Researcher: The target is a Clan AA aspartic protease: MLTLKVYSPSGDKNIVLTFKVDTGFAGGIILPYDIYAKLELTIAEEPYPLIGRFATGSAIKLYRAYTKVELEERAVFHVYAYSSPYIAKKLIGREFLNKLKLLLNGPQKTLEILNNFAKNNNT

The starting nanobody, numbered sequentially like the target, is: QLQLVESGGGLVQAGGSLRLSCTASGSTYRSGWFRQGPGKEREFVAYINSDGSRIYYADSVKGRFTISRDNAKNTLYLQMNSLKSEDTAVYYCAAMGSPRSFFDVWGKGTRVTVSS

Predicted starting complex, target first:
């Protein structure tokens, strides 16, 4: 579980949310649609939604907007936020984790940050 | 360095119309209008993408306001019709200066006052 501050496209609004890490998701973050809309991310959407498929073969459109997130008042990341009207989950994917990994590649900073996340993620 | 200059604000009677302009010193990608009323937080008004194919309005202005752009003149417009006292605000033009950016360029604003 990681806590992120997610910003609106103007920077005028933000919300602090706790996300579950899902290494099966390739994107940045997934937001519940009501939060995605409240943050006005719809005005920064990419023109072409992605097509996701369920195991049943059903297709869903995934909308995405480039957004700013802040990890624990220390680090700022730029990632895509994804949502659809059918989504109620808060997830962090590999796009974000890869950027966190790049931040953590300094030897001493890497160790300190990983230890802090391990302590905070006690479940 | 991209700059935005708003114009066209003023005093208008309720039910009247006003047209705002925003001239940019260079190309913009996603553009919009925001406003801040007395004692209120700044709020979104209208959005237009770079080629005008996607337009979005705040619910409070749908059907009354029209956003448009003239890319040959680097100019963004807001046509405001059927004005109400609650539309009284400083109106800001804002833009994203690149395809993967935020609304990080802002004008100084133009004041609109709607009298009853």
């Amino acid at each position: 579980m990681l806590t992120l501050k997610v910003y609106s496209p103007s920077g005028d609004k933000n919300i602090v949310l706790t996300f579950k890490v899902d290494t099966g998701f390739a994107g940045g973050i997934i937001l519940p649609y009501d939060i995605y809309a409240k943050l006005e991310l719809t005005i920064a959407e990419e023109p072409y939604p992605l097509i996701g498929r369920f195991a049943t073969g059903s297709a869903i459109k995934l909308y995405r907007a480039y957004t700013k997130v802040e990890l624990e008042e220390r680090a700022v990341f730029h990632v895509y936020a994804y949502s659809s009207p059918y989504i109620a989950k808060k997830l962090i994917g590999r796009e974000f984790l890869n950027k966190l990994k790049l931040l953590l590649n300094g030897p001493q900073k890497t160790l300190e940050i990983l230890n802090n996340f391990a302590k905070n993620n006690n479940t | 360095q991209l700059q935005l200059v708003e114009s066209g604000g003023g005093l208008v009677q309720a039910g009247g119309s006003l047209r705002l302009s925003c001239t940019a010193s260079g190309s913009t990608y996603r553009s919009g209008w925001f406003r801040q009323g007395p004692g209120k937080e700044r709020e979104f008004v209208a959005y237009i993408n770079s080629d005008g194919s996607r337009i979005y309005y705040a619910d409070s202005v749908k059907g009354r306001f029209t956003i448009s752009r003239d890319n040959a003149k680097n100019t963004l417009y807001l046509q405001m019709n059927s004005l109400k006292s609650e539309d009284t605000a400083v109106y800001y033009c804002a833009a994203m200066g690149s395809p993967r950016s935020f609304f990080d360029v802002w004008g100084k604003g133009t004041r609109v006052t709607v009298s009853s």

Modeller: All structures and binding changes here are computed predictions, not measurements.

Researcher: Binder Arg54 forms a salt bridge with target Glu45. If we introduce Arg54→Glu, should we expect improvement?

Modeller: No, expect a large decline. No reliable binding pose emerges, probably because the new carboxylate is repelled by the target's acidic Glu45 and Glu46.

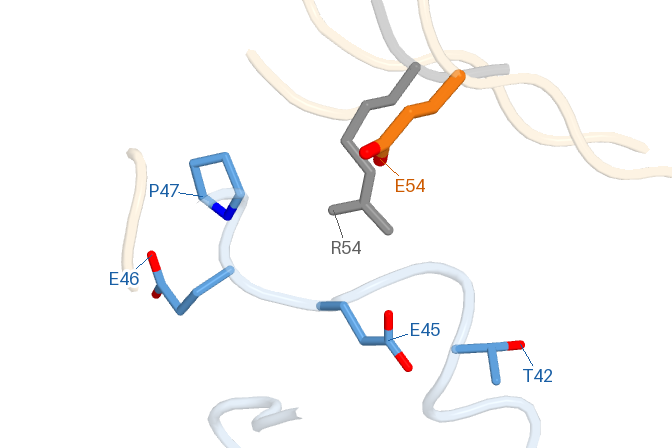
Arg54→Glu near target Thr42, Glu45, Glu46 and Pro47, with the old side chain gray, the new one orange and target residues blue. In every panel, a dashed line is a polar contact in that particular model; the description keeps to bonds found in a majority of the models.

Researcher: Binder Arg100 lies against target Tyr66 and Tyr80, hydrogen-bonding to the latter. Does Arg100→Val bind less or more avidly than the running best?

Modeller: Far less avidly, by prediction, with no dependable pose. Valine presumably lacks the reach to cover those rings, and its side chain cannot hydrogen-bond.

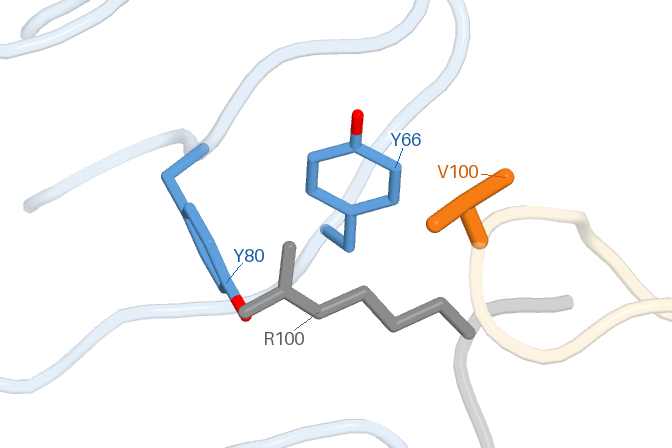
Arg100→Val beside target Tyr66 and Tyr80.

Researcher: Back at the salt bridge to target Glu45, does Arg54→His improve or spoil binding?

Modeller: It is predicted to spoil it, and the pose is uncertain. Mostly neutral histidine would lose the attraction without adding repulsion, which may explain why it costs less than glutamate.

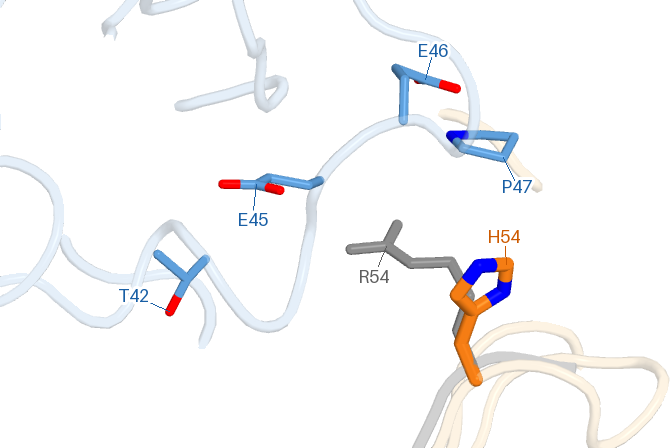
Arg54→His near target Thr42, Glu45, Glu46 and Pro47.

Researcher: Binder Met96 only grazes target Pro9 and Ala44. Will the target be bound less tightly after Met96→Gly?

Modeller: Yes, far less tightly in the model, with no clear pose. Such light contacts don't explain that, though glycine might loosen the binder loop that follows.

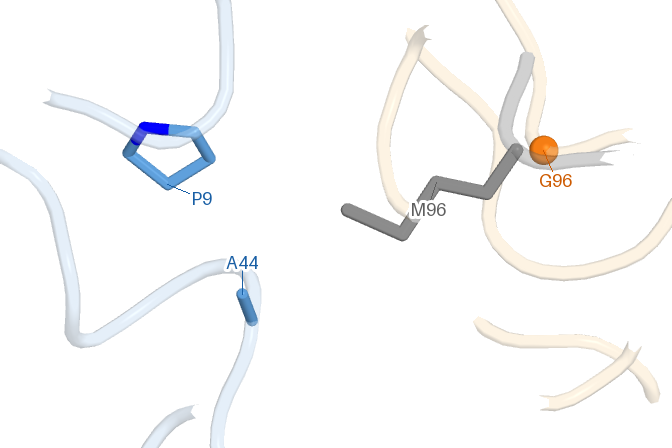
Met96→Gly, overlaid on the earlier design's pose, near target Pro9 and Ala44.

Researcher: Binder Arg30 touches target Ala44, hydrogen-bonds to Glu45's backbone and pairs with Glu46. Binder Arg100 meets the two target tyrosines, while Phe103 contacts target Pro9, Ser10 and Ile43, bonding backbone to backbone with Pro9. Should we expect improvement from Arg30→Tyr, Arg100→Gln and Phe103→Trp together?

Modeller: No, expect a steep decline, with no trustworthy pose. Removing two positive charges near an acidic patch may hurt, but this round isolates no mutation.

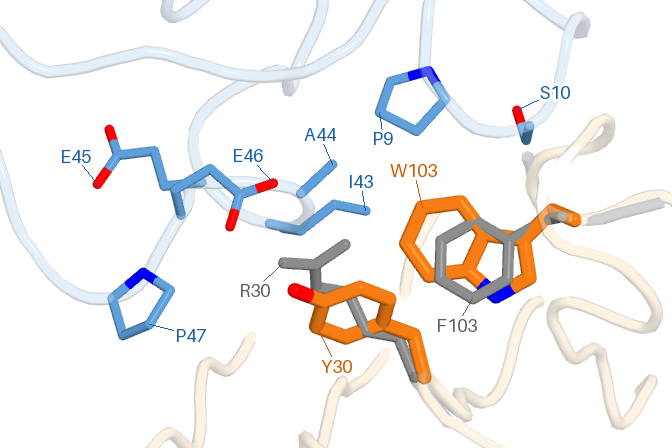
Arg30→Tyr and Phe103→Trp, overlaid on the earlier design's pose, near target Pro9, Ser10 and Ile43 through Pro47.

Researcher: Binder Asn49 has no consistent contact with the target. Does Asn49→Leu bind less or more avidly?

Modeller: Far more avidly, by prediction, making it the running best. Leucine rests against target Pro47, and that nonpolar pairing likely drives the gain. Binder Phe34 also reaches target Ile43, although losses include binder Arg30's salt bridge and Tyr47's hydrogen bond.

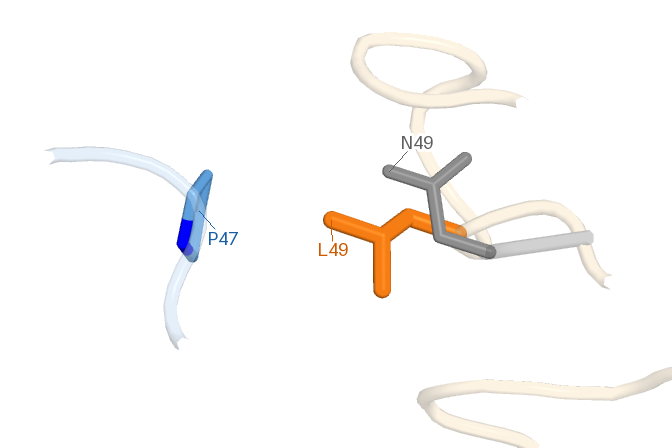
Asn49→Leu beside target Pro47.

Researcher: Binder Phe102 sits against target Tyr66, Thr67, Lys68 and His78. Does Phe102→Leu improve or spoil binding?

Modeller: It seems to do neither in the model, so phenylalanine stays. Leucine keeps only target Thr67, suggesting that the ring's wider coverage is dispensable.

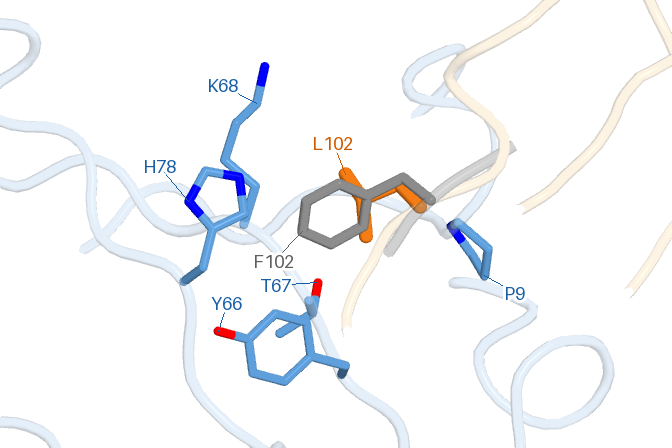
Phe102→Leu among target Pro9, Tyr66, Thr67, Lys68 and His78.

Researcher: Binder Phe103 now touches target Pro9 and Ile43, keeping its backbone bond. Will binding be less tight after Phe103→Met?

Modeller: Yes, predicted binding is much weaker, and no pose is convincing. A flexible chain may fail to brace this spot as a flat ring does.

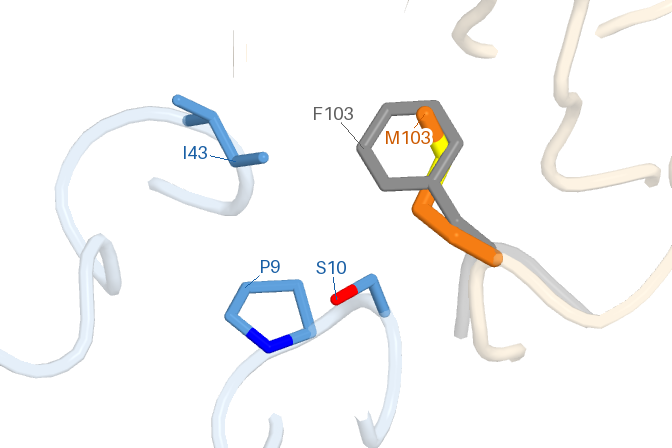
Phe103→Met near target Pro9, Ser10 and Ile43.

Researcher: Binder Tyr29 brushes target Glu46 and Pro47. If we combine Tyr29→Lys with Phe102→Leu and Phe103→Arg at the two sites just discussed, should we expect improvement?

Modeller: No, expect a large decline, without a reliable pose. Leucine alone is tolerated, so suspicion falls on losing Tyr29 or placing a charge beside nonpolar target Pro9 and Ile43.

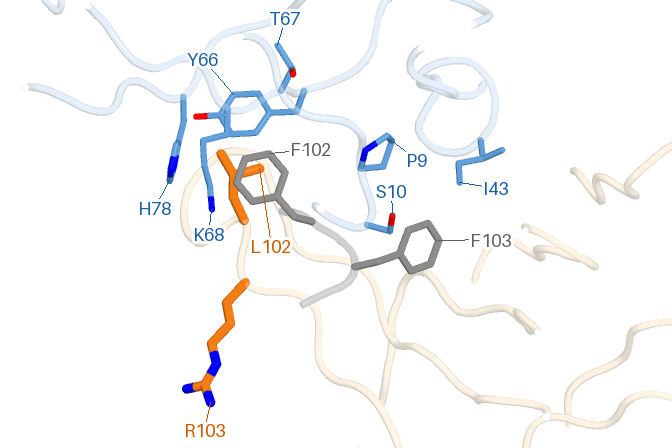
Phe102→Leu and Phe103→Arg, overlaid on the earlier design's pose, near target Pro9, Ile43, Tyr66 and His78.

Researcher: Does Phe102→Asp, replacing the ring against target Tyr66 and His78, bind less or more avidly?

Modeller: Far less avidly, the model suggests, and it cannot place the binder with confidence. Partly burying a carboxylate probably strips away water without adequate compensation.

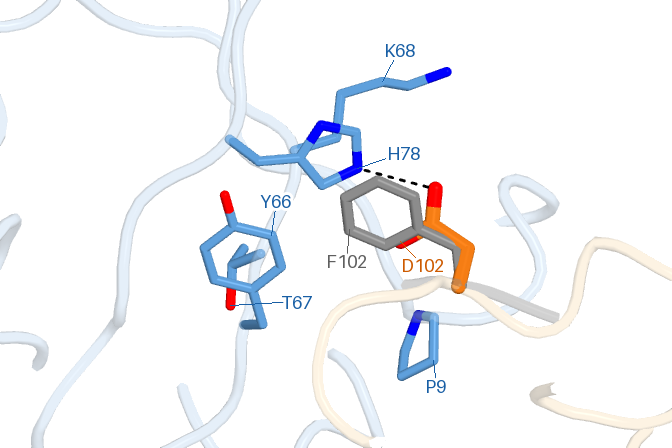
Phe102→Asp among target Pro9, Tyr66, Thr67, Lys68 and His78.

Researcher: Against those same target strands, does Phe102→Ile improve or spoil binding?

Modeller: It is expected to spoil it. Isoleucine touches target Pro9, Thr67 and Lys68 but misses Tyr66 and His78, and binder Leu49 loses target Pro47. Since leucine is tolerated, branching near the backbone may fit poorly in this design.

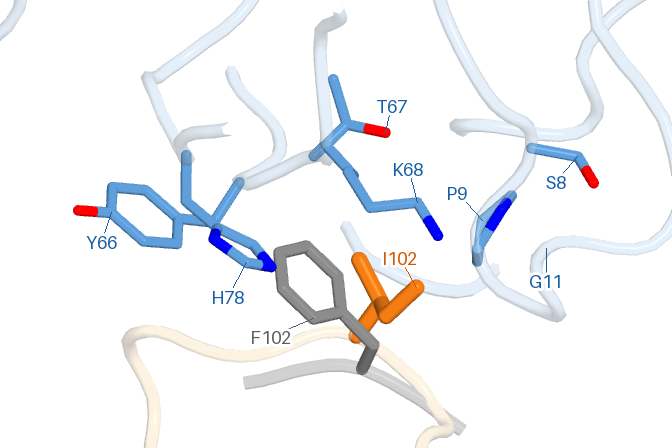
Phe102→Ile with target Pro9, Tyr66, Thr67, Lys68 and His78.

Researcher: Will the target be bound less tightly after Phe103→Trp, which enlarges the ring against its Pro9 and Ile43?

Modeller: No, more tightly by prediction, and the mutation is carried forward. Tryptophan keeps the existing contacts, adds target Ser10 and hydrogen-bonds to Ile43's backbone. Its broader ring and NH donor plausibly account for the gain.

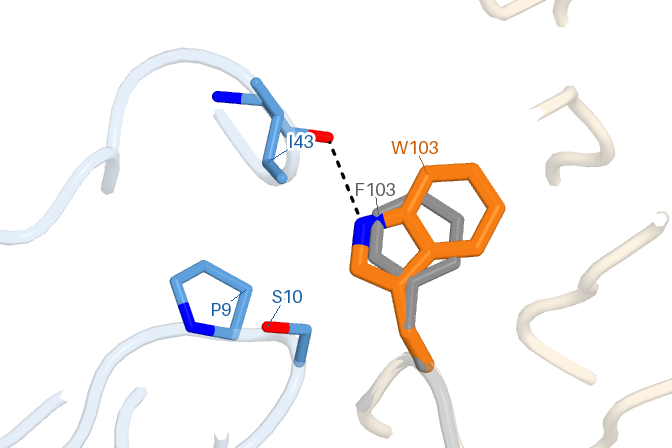
Phe103→Trp near target Pro9, Ser10 and Ile43.

Researcher: Binder Tyr47 and Tyr56 both lean on target Ile43, and Phe102 still covers the target strands. Should we expect improvement from Tyr47→Ala, Tyr56→His and Phe102→Ile?

Modeller: Yes, improvement is expected, and all three join the running best. His56 keeps target Ile43, Ala47 hardly reaches it, and Ile102 meets target Pro9, Tyr66, Thr67 and His78. Binder Phe34 and Trp103 lose target Ile43, but binder Arg30 bonds to its backbone, while binder Arg42 and Pro99 settle against target Asp12 and Glu46, respectively. Smaller side chains may let the binder reseat and accommodate isoleucine, though no single mutation can take credit.

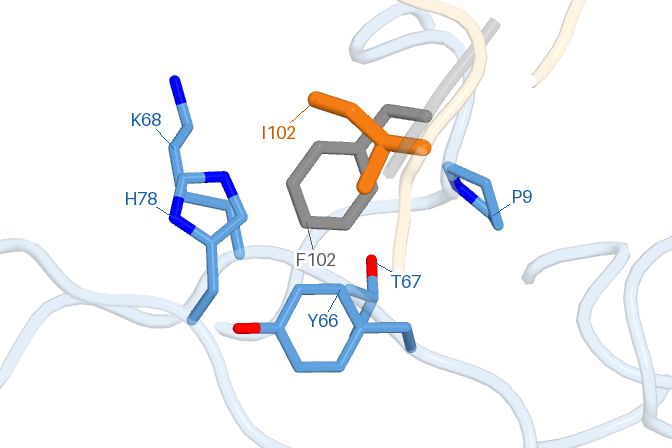
Phe102→Ile among target Pro9, Tyr66, Thr67, Lys68 and His78.

Researcher: Binder His56 and Ile102 hold those contacts, and Trp103 meets target Pro9 and Ser10. With His56→Tyr, Ile102→Phe and Trp103→Phe, is binding less or more avid?

Modeller: Less avid, by prediction. Tyr56 adds target Thr42, Phe102 trades target Pro9 for Lys68, and Phe103 reaches target Ile43, while binder Pro99 loses target Glu46. Ala47 apparently does not suffice without the residues being replaced.

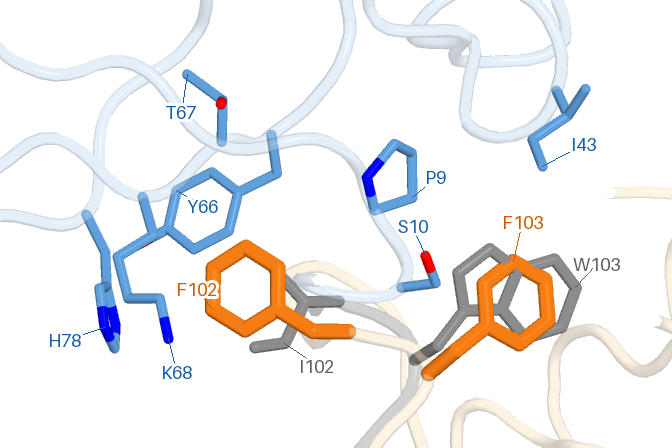
Ile102→Phe and Trp103→Phe near target Pro9, Ile43, Tyr66, Lys68 and His78.

Researcher: Binder Tyr29 still only skims target Glu46 and Pro47. Does Tyr29→His improve or spoil binding?

Modeller: It is predicted to spoil it badly. Histidine grazes only target Glu46. Binder Arg30 loses its bond to target Ala44's backbone, and binder Pro99 and Ile102 lose target Glu46 and Pro9, respectively. Tyrosine may therefore support the surrounding binder loops.

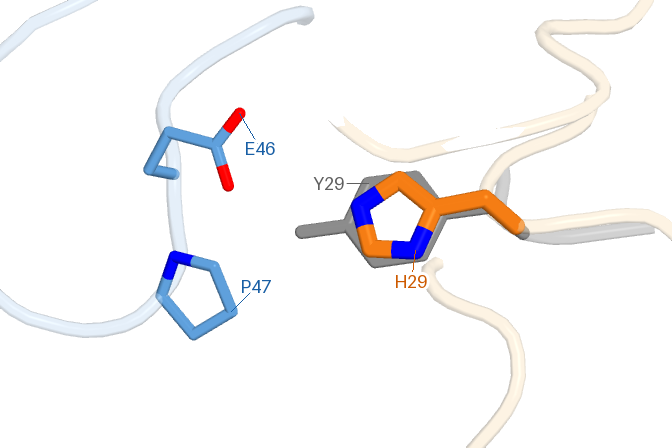
Tyr29→His beside target Glu46 and Pro47.

Researcher: Binder Arg30 bonds to the backbone of target Ile43, Ala44 and Glu45, while Tyr29 and Leu49 lightly touch target Pro47. Will binding be less tight after Tyr29→Lys, Arg30→Trp and Leu49→Tyr?

Modeller: Yes, far less tight in the model. Lys29 makes no lasting contact, Tyr49 meets target Pro47, and Trp30 covers target Ile43 and Ala44 but bonds only to Glu45. Binder Ala47 and His56 gain contacts, while Met96, Pro99 and Arg100 lose some. Added bulk may not repay the lost hydrogen bonds, but the causes remain entangled.

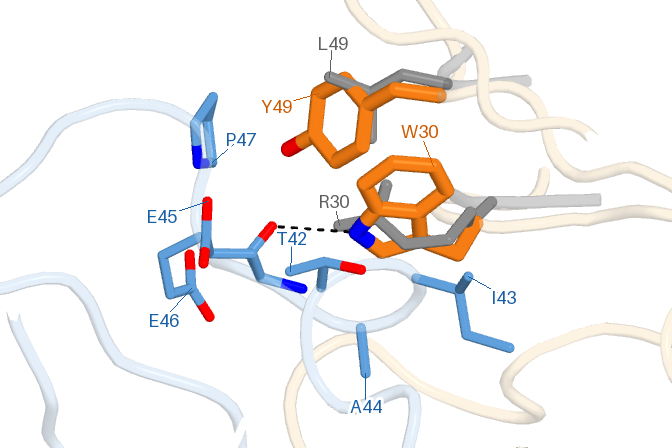
Arg30→Trp and Leu49→Tyr along target Thr42 through Pro47.

Researcher: Binder Leu49 brushes target Pro47, His56 meets target Ile43, and Trp103 meets target Pro9 and Ser10. Should we expect improvement from Leu49→Asn, His56→Tyr and Trp103→Phe?

Modeller: No, expect a large decline. Tyr56 and Phe103 both touch target Ile43, but Asn49 disengages, binder Arg30 loses its bonds to target Ile43 and Ala44, and binder Met96 leaves Ala44. Losing leucine probably contributes, given its earlier effect alone.

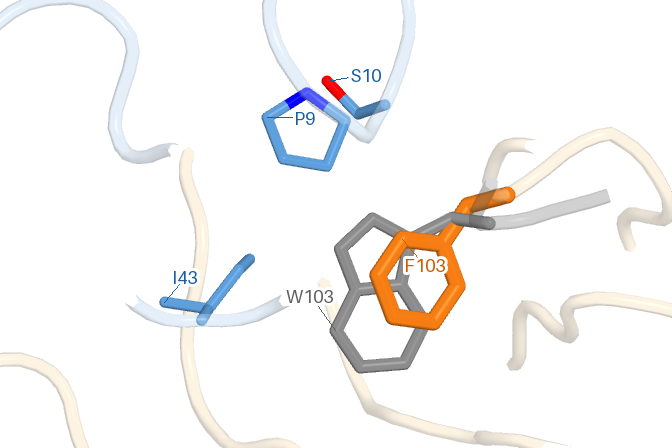
Trp103→Phe near target Pro9, Ser10 and Ile43.

Researcher: Binder Ser101 makes glancing contact with target Tyr66. Does Ser101→Tyr bind less or more avidly?

Modeller: Far less avidly, by prediction, with no credible pose. A bulky ring may crowd target Tyr66 or distort the binder's loop.

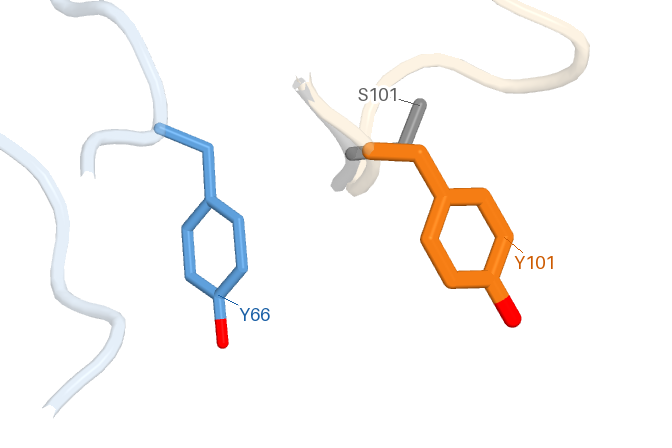
Ser101→Tyr beside target Tyr66.

Researcher: Which design ranks best overall?

Modeller: The one carrying Tyr47→Ala, Asn49→Leu, Tyr56→His, Phe102→Ile and Phe103→Trp. Its interface is confidently modelled, and its predicted binding is far better than the start's: QLQLVESGGGLVQAGGSLRLSCTASGSTYRSGWFRQGPGKEREFVAAILSDGSRIHYADSVKGRFTISRDNAKNTLYLQMNSLKSEDTAVYYCAAMGSPRSIWDVWGKGTRVTVSS

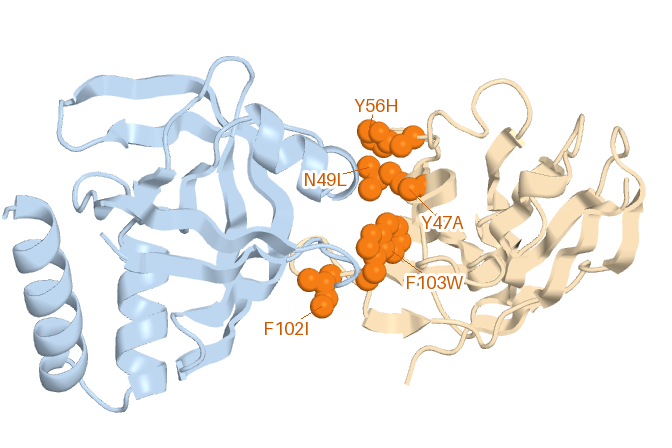
The final complex, with the target pale blue, the binder pale orange and side chains differing from the start as orange spheres.

Researcher: What does this target want from a binder?

Modeller: The predictions favor leucine at binder position 49, near target Pro47, and an aromatic at 103, preferably tryptophan, against target Pro9 and Ser10. Position 102 suits a nonpolar side chain facing the target strands, with isoleucine favored only in the design also carrying Ala47, His56 and Trp103.

They also favor keeping binder Arg54 by the acidic loop, Arg100 across target Tyr66 and Tyr80, and probably Arg30 along the target backbone, though it never changes alone. Binder Tyr29, Met96 and the small Ser101 matter more than their modest contacts suggest. Avoid acids at 54 or 102, valine at 100, bulk at 101, and removing the ring at 103.